Mutations in a minibinder against Psychroflexus arginyl-tRNA synthetase

Target, Psychroflexus arginyl-tRNA synthetase (possibly a single domain): MLLNVSYNRPKIKQQINEEVGKPFTFMERIKLGGIGSGKLNIHSSSIQIYNLLILDNNLNICGVEMRPKGIIVTFRSLLETYALVIPYYKLKLYKGQAKVYSIYIDNYFVKVEAKDKRNHEFLKKILKYKSDHFSSDFENY

Starting minibinder, 74 residues: SDENMLDVFGQIFFNADDVDLFYRLGIVVQRKYRRGEPLSEFEQAVARLFRRYLRWLRRNGMTHEDFLEAFRRR

The two are predicted to dock like this:
């Protein structure tokens, strides 16, 4: 689900919370050792996201936030912020070649570079969290 | 190789108010530890992060208030 989140609309916030859960609490964020990636370089993306990104002339960065039931991939286009909202049961996240991770939901994808150990550790944390709490999405069909 | 605590805290805390709350909690937990009182698992995690934070501030010649200002500008 790709949303424009620039204007802090209550209905959009509620929709996000229903899809991926409310933000982790203060205690949970400390226990997890962090729930956000910081800036990640976008290697490539699906067409709808790509069309938004090219408007910002070489600004190909996103952020990833963990939620209890999924993740949120955020990026900017011009002066607006967009969010790709991905529940764990729809999330396909895997490491490709050349330190590139692929993030898929339905017909959308974003491929990000893990340029340092911190990026790798964060992306692996998502995989572990999904595995520990949402094992086997195929078994849930 | 050295962790930048602005990046580390950026992954944990949403805003400077959260960082300040953590700092106040860190002081309380540190006092509890100095009194010889046992720490919960959560309090132990706070203590570890707080010590990393204070060490990083010292190394960078920053006060907690300097850090809050830098964090607000991110």

The site includes a target helix bearing F26, M27, R29, I30 and K31, a glycine-rich loop from G33 to G36, and nearby P23 and R118. The binder meets the glycine-rich loop with its first helix, while its following loop and its second and third helices lie against the target helix. The starting design is the first baseline, and a variant becomes the baseline only by outranking it. All structures and binding effects described here are computed, not measured.

1. D18→P alters a binder aspartate in helix 2 that rests against target F26 and forms a salt bridge with target R29. Predicted affinity decreases sharply. The variant cannot be placed reliably on the target. Proline removes the charge and lacks a backbone NH, so the lost salt bridge, a disturbed helix or both may be responsible.

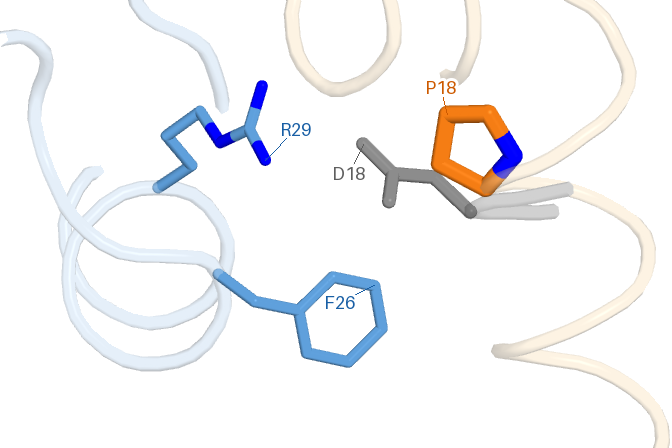
D18→P, with the old side chain in gray, the new one in orange, and target F26 and R29 in blue. Only one of the repeated predictions is pictured each time, with dashes for its possible hydrogen bonds; the description keeps to bonds found in a majority of the models.

2. V8→E puts an acid in binder helix 1, replacing a valine that only grazes target R118. Predicted affinity is essentially unchanged, and V8 stays. E8 makes no persistent contact with the target, which suggests that it is poorly placed to pair with the arginine.

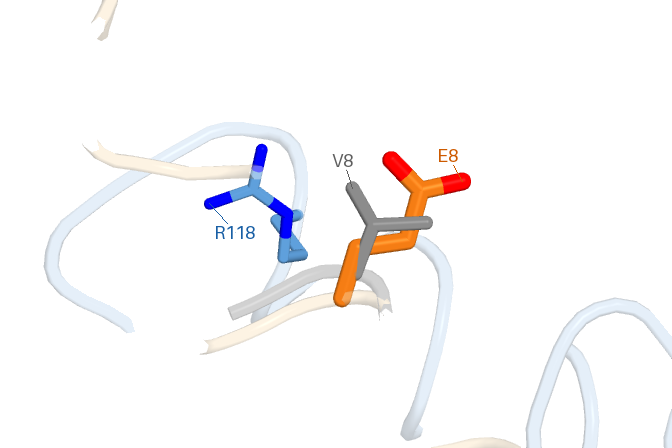
V8→E beside target R118.

3. Q11→W changes a helix 1 glutamine whose backbone hydrogen-bonds to the backbone of target I35 and G36. The glutamine also bonds to the G36 backbone through its side chain and lies against G36 and R118. This variant comes out far behind in the prediction, with no well-defined binding mode. The indole is probably too bulky for such a close approach between main chains.

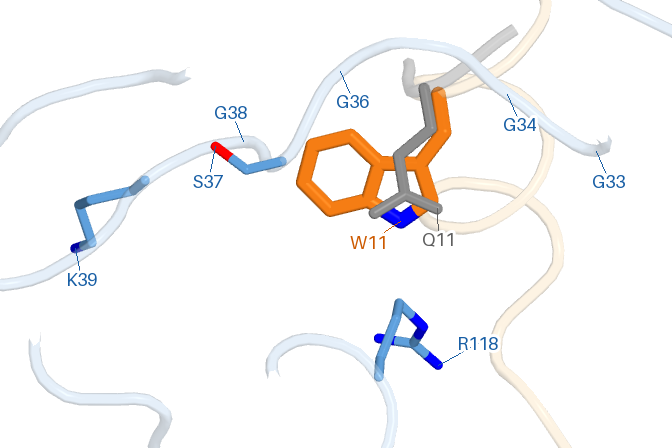
Q11→W with the target segment around G36, and R118.

4. D18→I substitutes a branched hydrocarbon for the aspartate that touches target F26 and pairs with R29. The mutation is expected to reduce affinity greatly, and the binder's position becomes uncertain. Isoleucine could in principle pack against F26, but it cannot balance the charge of R29. Together with proline, this points to a need for the carboxylate.

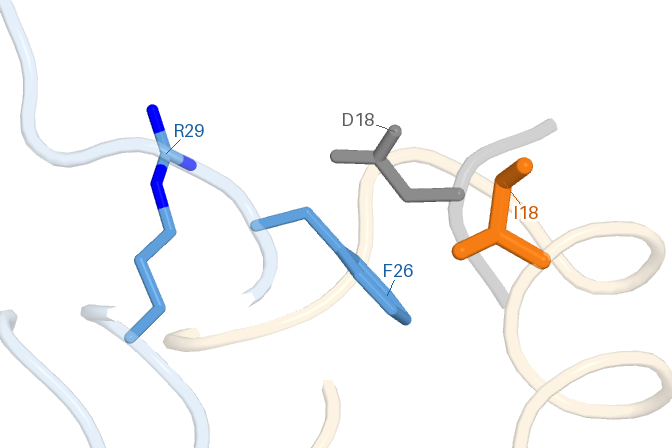
D18→I next to target F26 and R29.

5. F22→V shrinks a helix 2 residue that leans on target F26. It is predicted to diminish binding severely. No dependable model of the complex emerges. Valine is likely too short to replace the aromatic ring over this hydrophobic part of the target helix.

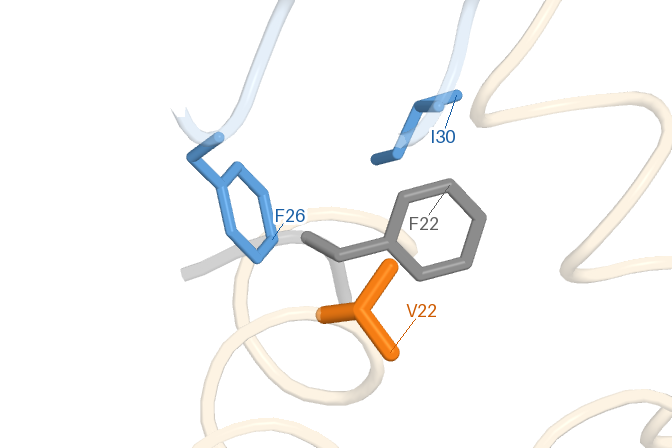
F22→V with target F26 and I30.

6. Q11→H places an imidazole where the glutamine meets target I35, G36 and R118. Predicted affinity decreases steeply, and the docking is unresolved. Histidine is much smaller than tryptophan, so even a modest rigid ring may fit badly against the target loop.

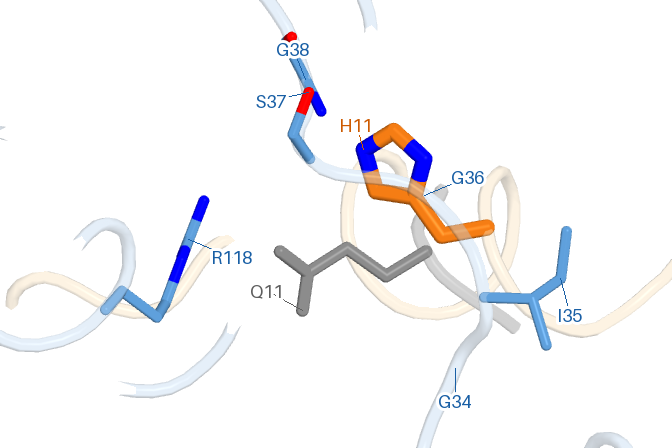
Q11→H near target G34 through G38, and R118.

7. I12→K introduces a positive charge in helix 1. The isoleucine nestles against target R29, I30, G33 and G34, and its backbone hydrogen-bonds to R29. In the prediction the variant falls far behind the baseline and has no trustworthy orientation. Lysine plausibly gives up compact hydrophobic packing while bringing a like charge close to R29.

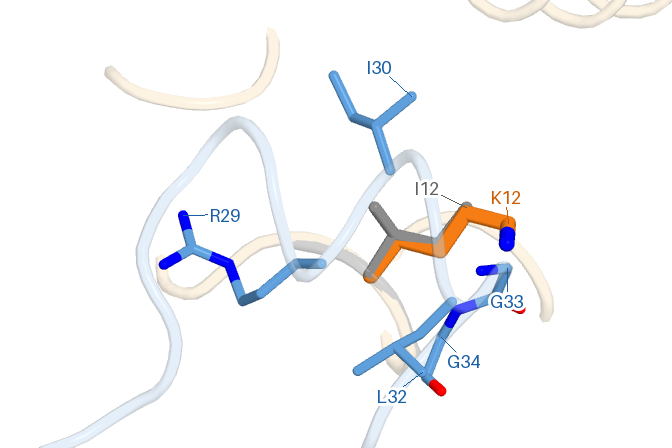
I12→K, overlaid on the baseline's pose, with target R29, I30, L32, G33 and G34.

8. F13→W enlarges a ring in the binder loop that covers target F26 and I30. A large decrease in predicted affinity follows, leaving no reliable contacts to inspect. Because tryptophan is also aromatic and largely hydrophobic, size or shape is the likely difficulty.

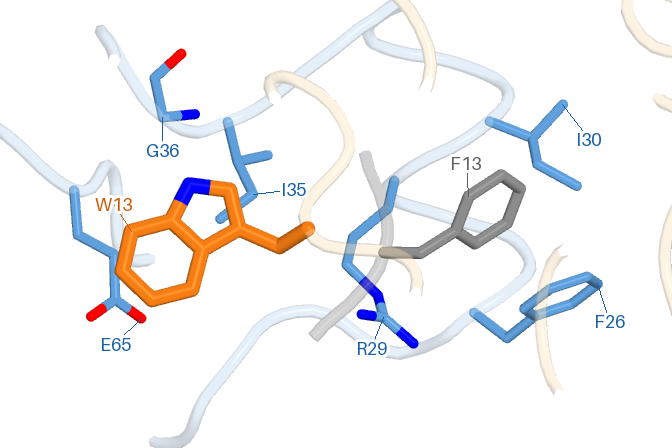
F13→W among target F26, R29, I30, I35, G36 and E65.

9. F13→V puts a small aliphatic side chain at the same contact with target F26 and I30. This is expected to reduce affinity substantially, and the modelled complex is ill-defined. Valine probably leaves part of the hydrophobic surface uncovered. With both a larger and a smaller residue disfavored, the position appears closely matched to phenylalanine.

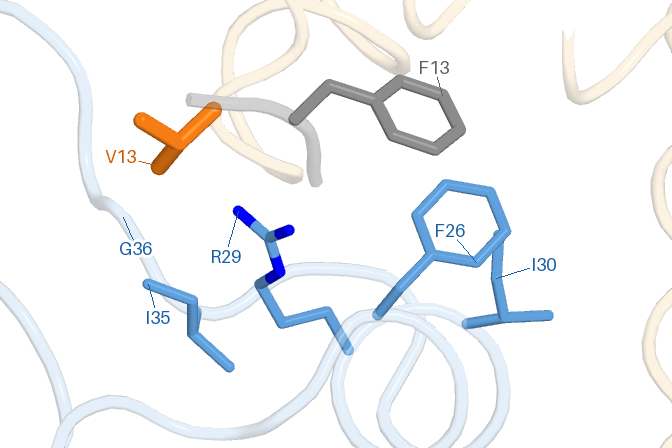
F13→V with target F26, R29, I30, I35 and G36.

10. Q11→E exchanges the amide lying against target G36 and R118 for an acid of nearly the same shape. The variant comes out about level in the prediction and is not carried forward. E11 keeps the main-chain bonds to I35 and G36 and forms a salt bridge with R118, but loses the side-chain bond to the G36 backbone. The gain and the loss may roughly cancel.

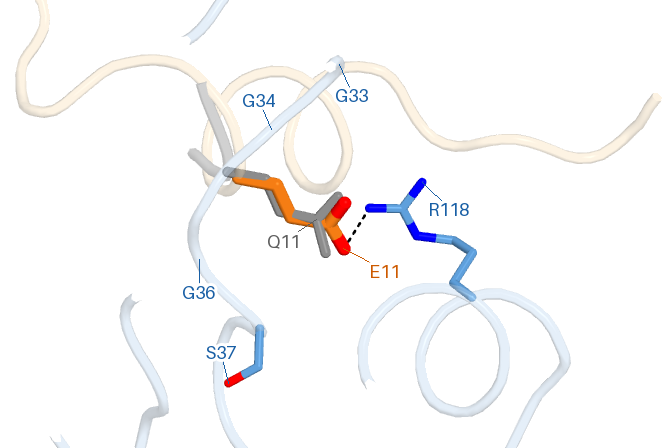
Q11→E alongside target G33, G34, G36, S37 and R118.

11. Q11→Y sets a phenol in place of the glutamine that contacts target I35, G36 and R118. The mutation is predicted to diminish binding heavily, and no convincing placement is found. Tyrosine, histidine and tryptophan behave alike, supporting the inference that rings obstruct the backbone pairing here.

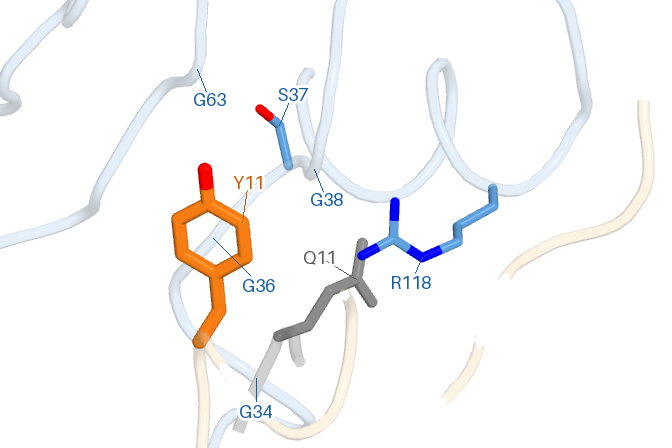
Q11→Y with target G34, G36, S37, G38, G63 and R118.

12. F14→Y adds a hydroxyl to a binder loop residue that touches target P23, R29 and I35. Predicted affinity increases, and this variant becomes the baseline. Y14 still lies against R29 and I35, no longer contacts P23, and hydrogen-bonds to E65 on a target strand. The benefit likely comes from offering that carboxylate a donor while preserving most of the ring's packing.

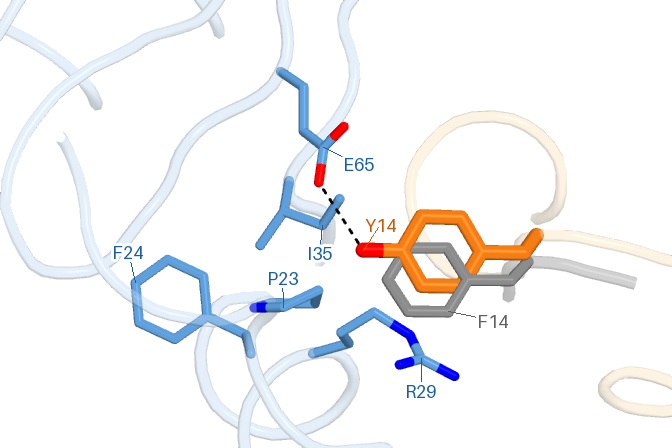
F14→Y amid target P23, F24, R29, I35 and E65.

13. F13→V, now made alongside Y14, again removes the ring that sits on target F26 and I30. It comes out far behind the new baseline in the prediction, without a settled binding geometry. The neighboring tyrosine apparently cannot compensate for the missing hydrophobic contact.

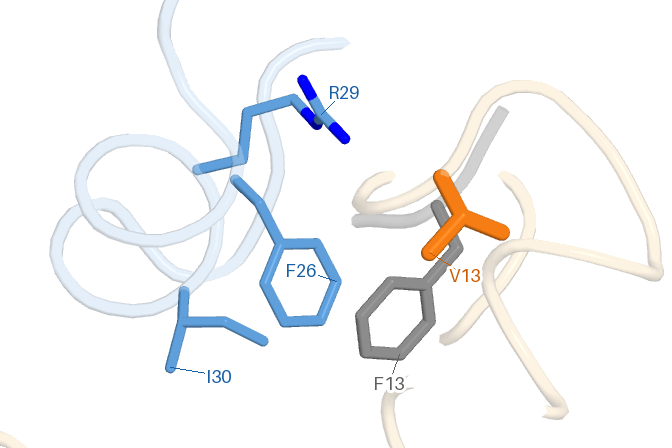
F13→V in the Y14 background, with target F26, R29 and I30.

14. Q11→S shortens the glutamine, which in this baseline pairs backbones with target I35 and G36 and rests against G36 and R118. The mutation is expected to enhance affinity, and it joins Y14 in the baseline. S11 gives up that packing but retains the main-chain bonds, and its hydroxyl also bonds to the backbone of both I35 and G36. A short polar side chain seems well suited to a loop whose glycines leave the backbone exposed.

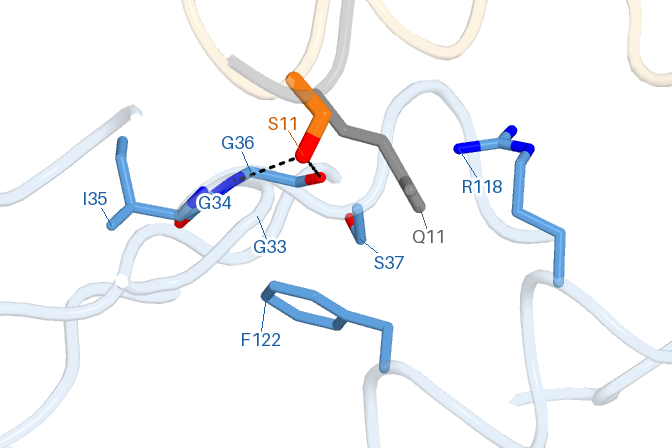
Q11→S with target G33 through S37, R118 and F122.

15. I12→L moves the branch point of the side chain that contacts target R29, I30, G33 and G34. Predicted affinity decreases by a wide margin. L12 keeps the backbone bond to R29 and still touches the glycines, but its packing against R29 and I30 is gone. Elsewhere, binder S11 loses its side-chain bond to target I35 and binder D18 parts from target F26, although binder Y14 gains packing against target E65. Isoleucine's shape, beyond its hydrophobicity, may therefore help seat the surrounding interface.

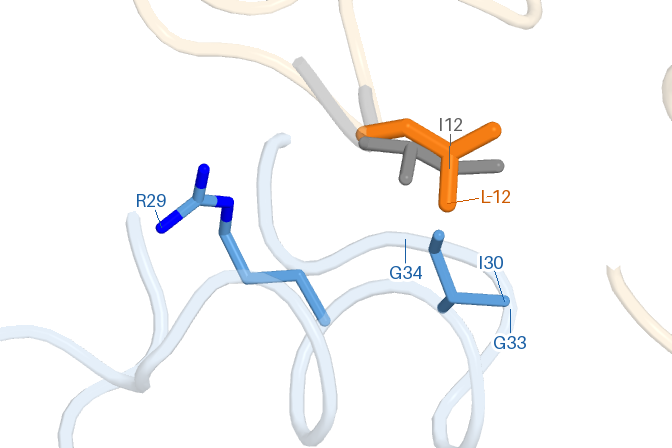
I12→L against target R29, I30, G33 and G34.

16. F13→R replaces the ring over target F26 and I30 with a long, positively charged side chain. This is predicted to diminish binding greatly. The binder adopts a different pose, in which R13 hydrogen-bonds to target N57 through its backbone and to N58 through its side chain. Arginine is presumably a poor match for the original hydrophobic patch, which also borders target R29.

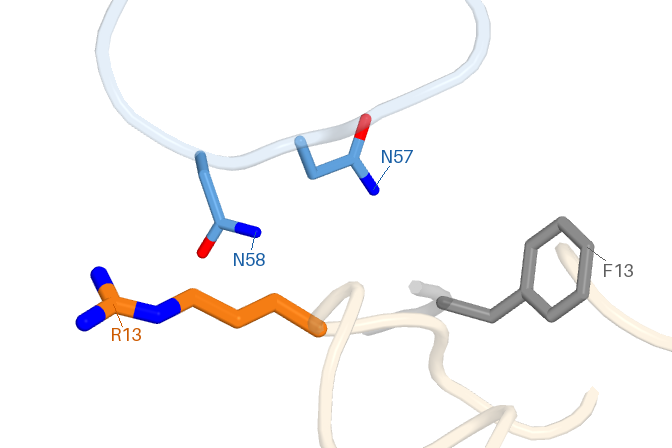
F13→R with target N57 and N58, the baseline binder overlaid on the variant's pose.

17. D18→E lengthens by one methylene the acid that touches target F26 and pairs with R29. The variant comes out ahead in the prediction, and the mutation is kept. E18 has the same partners as D18, so the contacts alone do not explain the gain. Unlike proline and isoleucine it preserves the charge, and its longer reach or greater helix propensity may help.

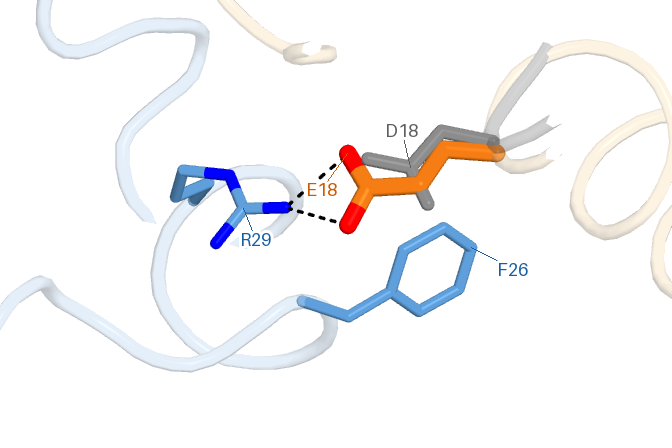
D18→E beside target F26 and R29.

The best design overall combines Q11→S, F14→Y and D18→E: SDENMLDVFGSIFYNADEVDLFYRLGIVVQRKYRRGEPLSEFEQAVARLFRRYLRWLRRNGMTHEDFLEAFRRR

Its predicted affinity is far above that of the starting design, and its interface is modelled with confidence. In this complex binder F22 lies against target I30 rather than F26. Binder D7 contacts target R118, L21 touches target F26, and F42 covers target M27, I30 and K31, although no variant tests these three positions.

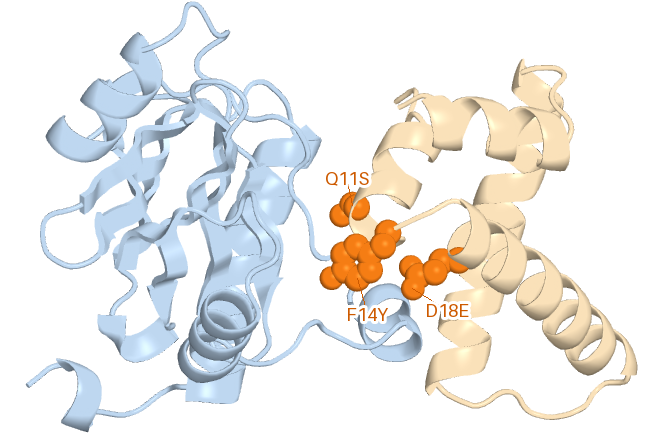
The whole final complex, with the target in pale blue, the binder in pale orange, and side chains that differ from the start as orange spheres.

Against this target, the predictions favor a closely fitted hydrophobic center with specific polar contacts around it. Binder I12, F13 and F22 carry the packing on the target helix around F26 and I30, and each is preferred to every replacement tried. Position 11 pairs with the backbone of target I35 and G36 and does best as a small, hydrogen-bonding serine. Position 14 favors tyrosine, with its ring against target R29 and its hydroxyl reaching E65, and position 18 favors an acid facing R29, glutamate more than aspartate. The predictions argue against rings at position 11, proline or isoleucine in place of the acid at 18, positive charge at 12 or 13, and shrinking the aromatic residues at 13 or 22. In the hydrophobic center, they disfavor even exchanges as conservative as leucine at 12 or tryptophan at 13.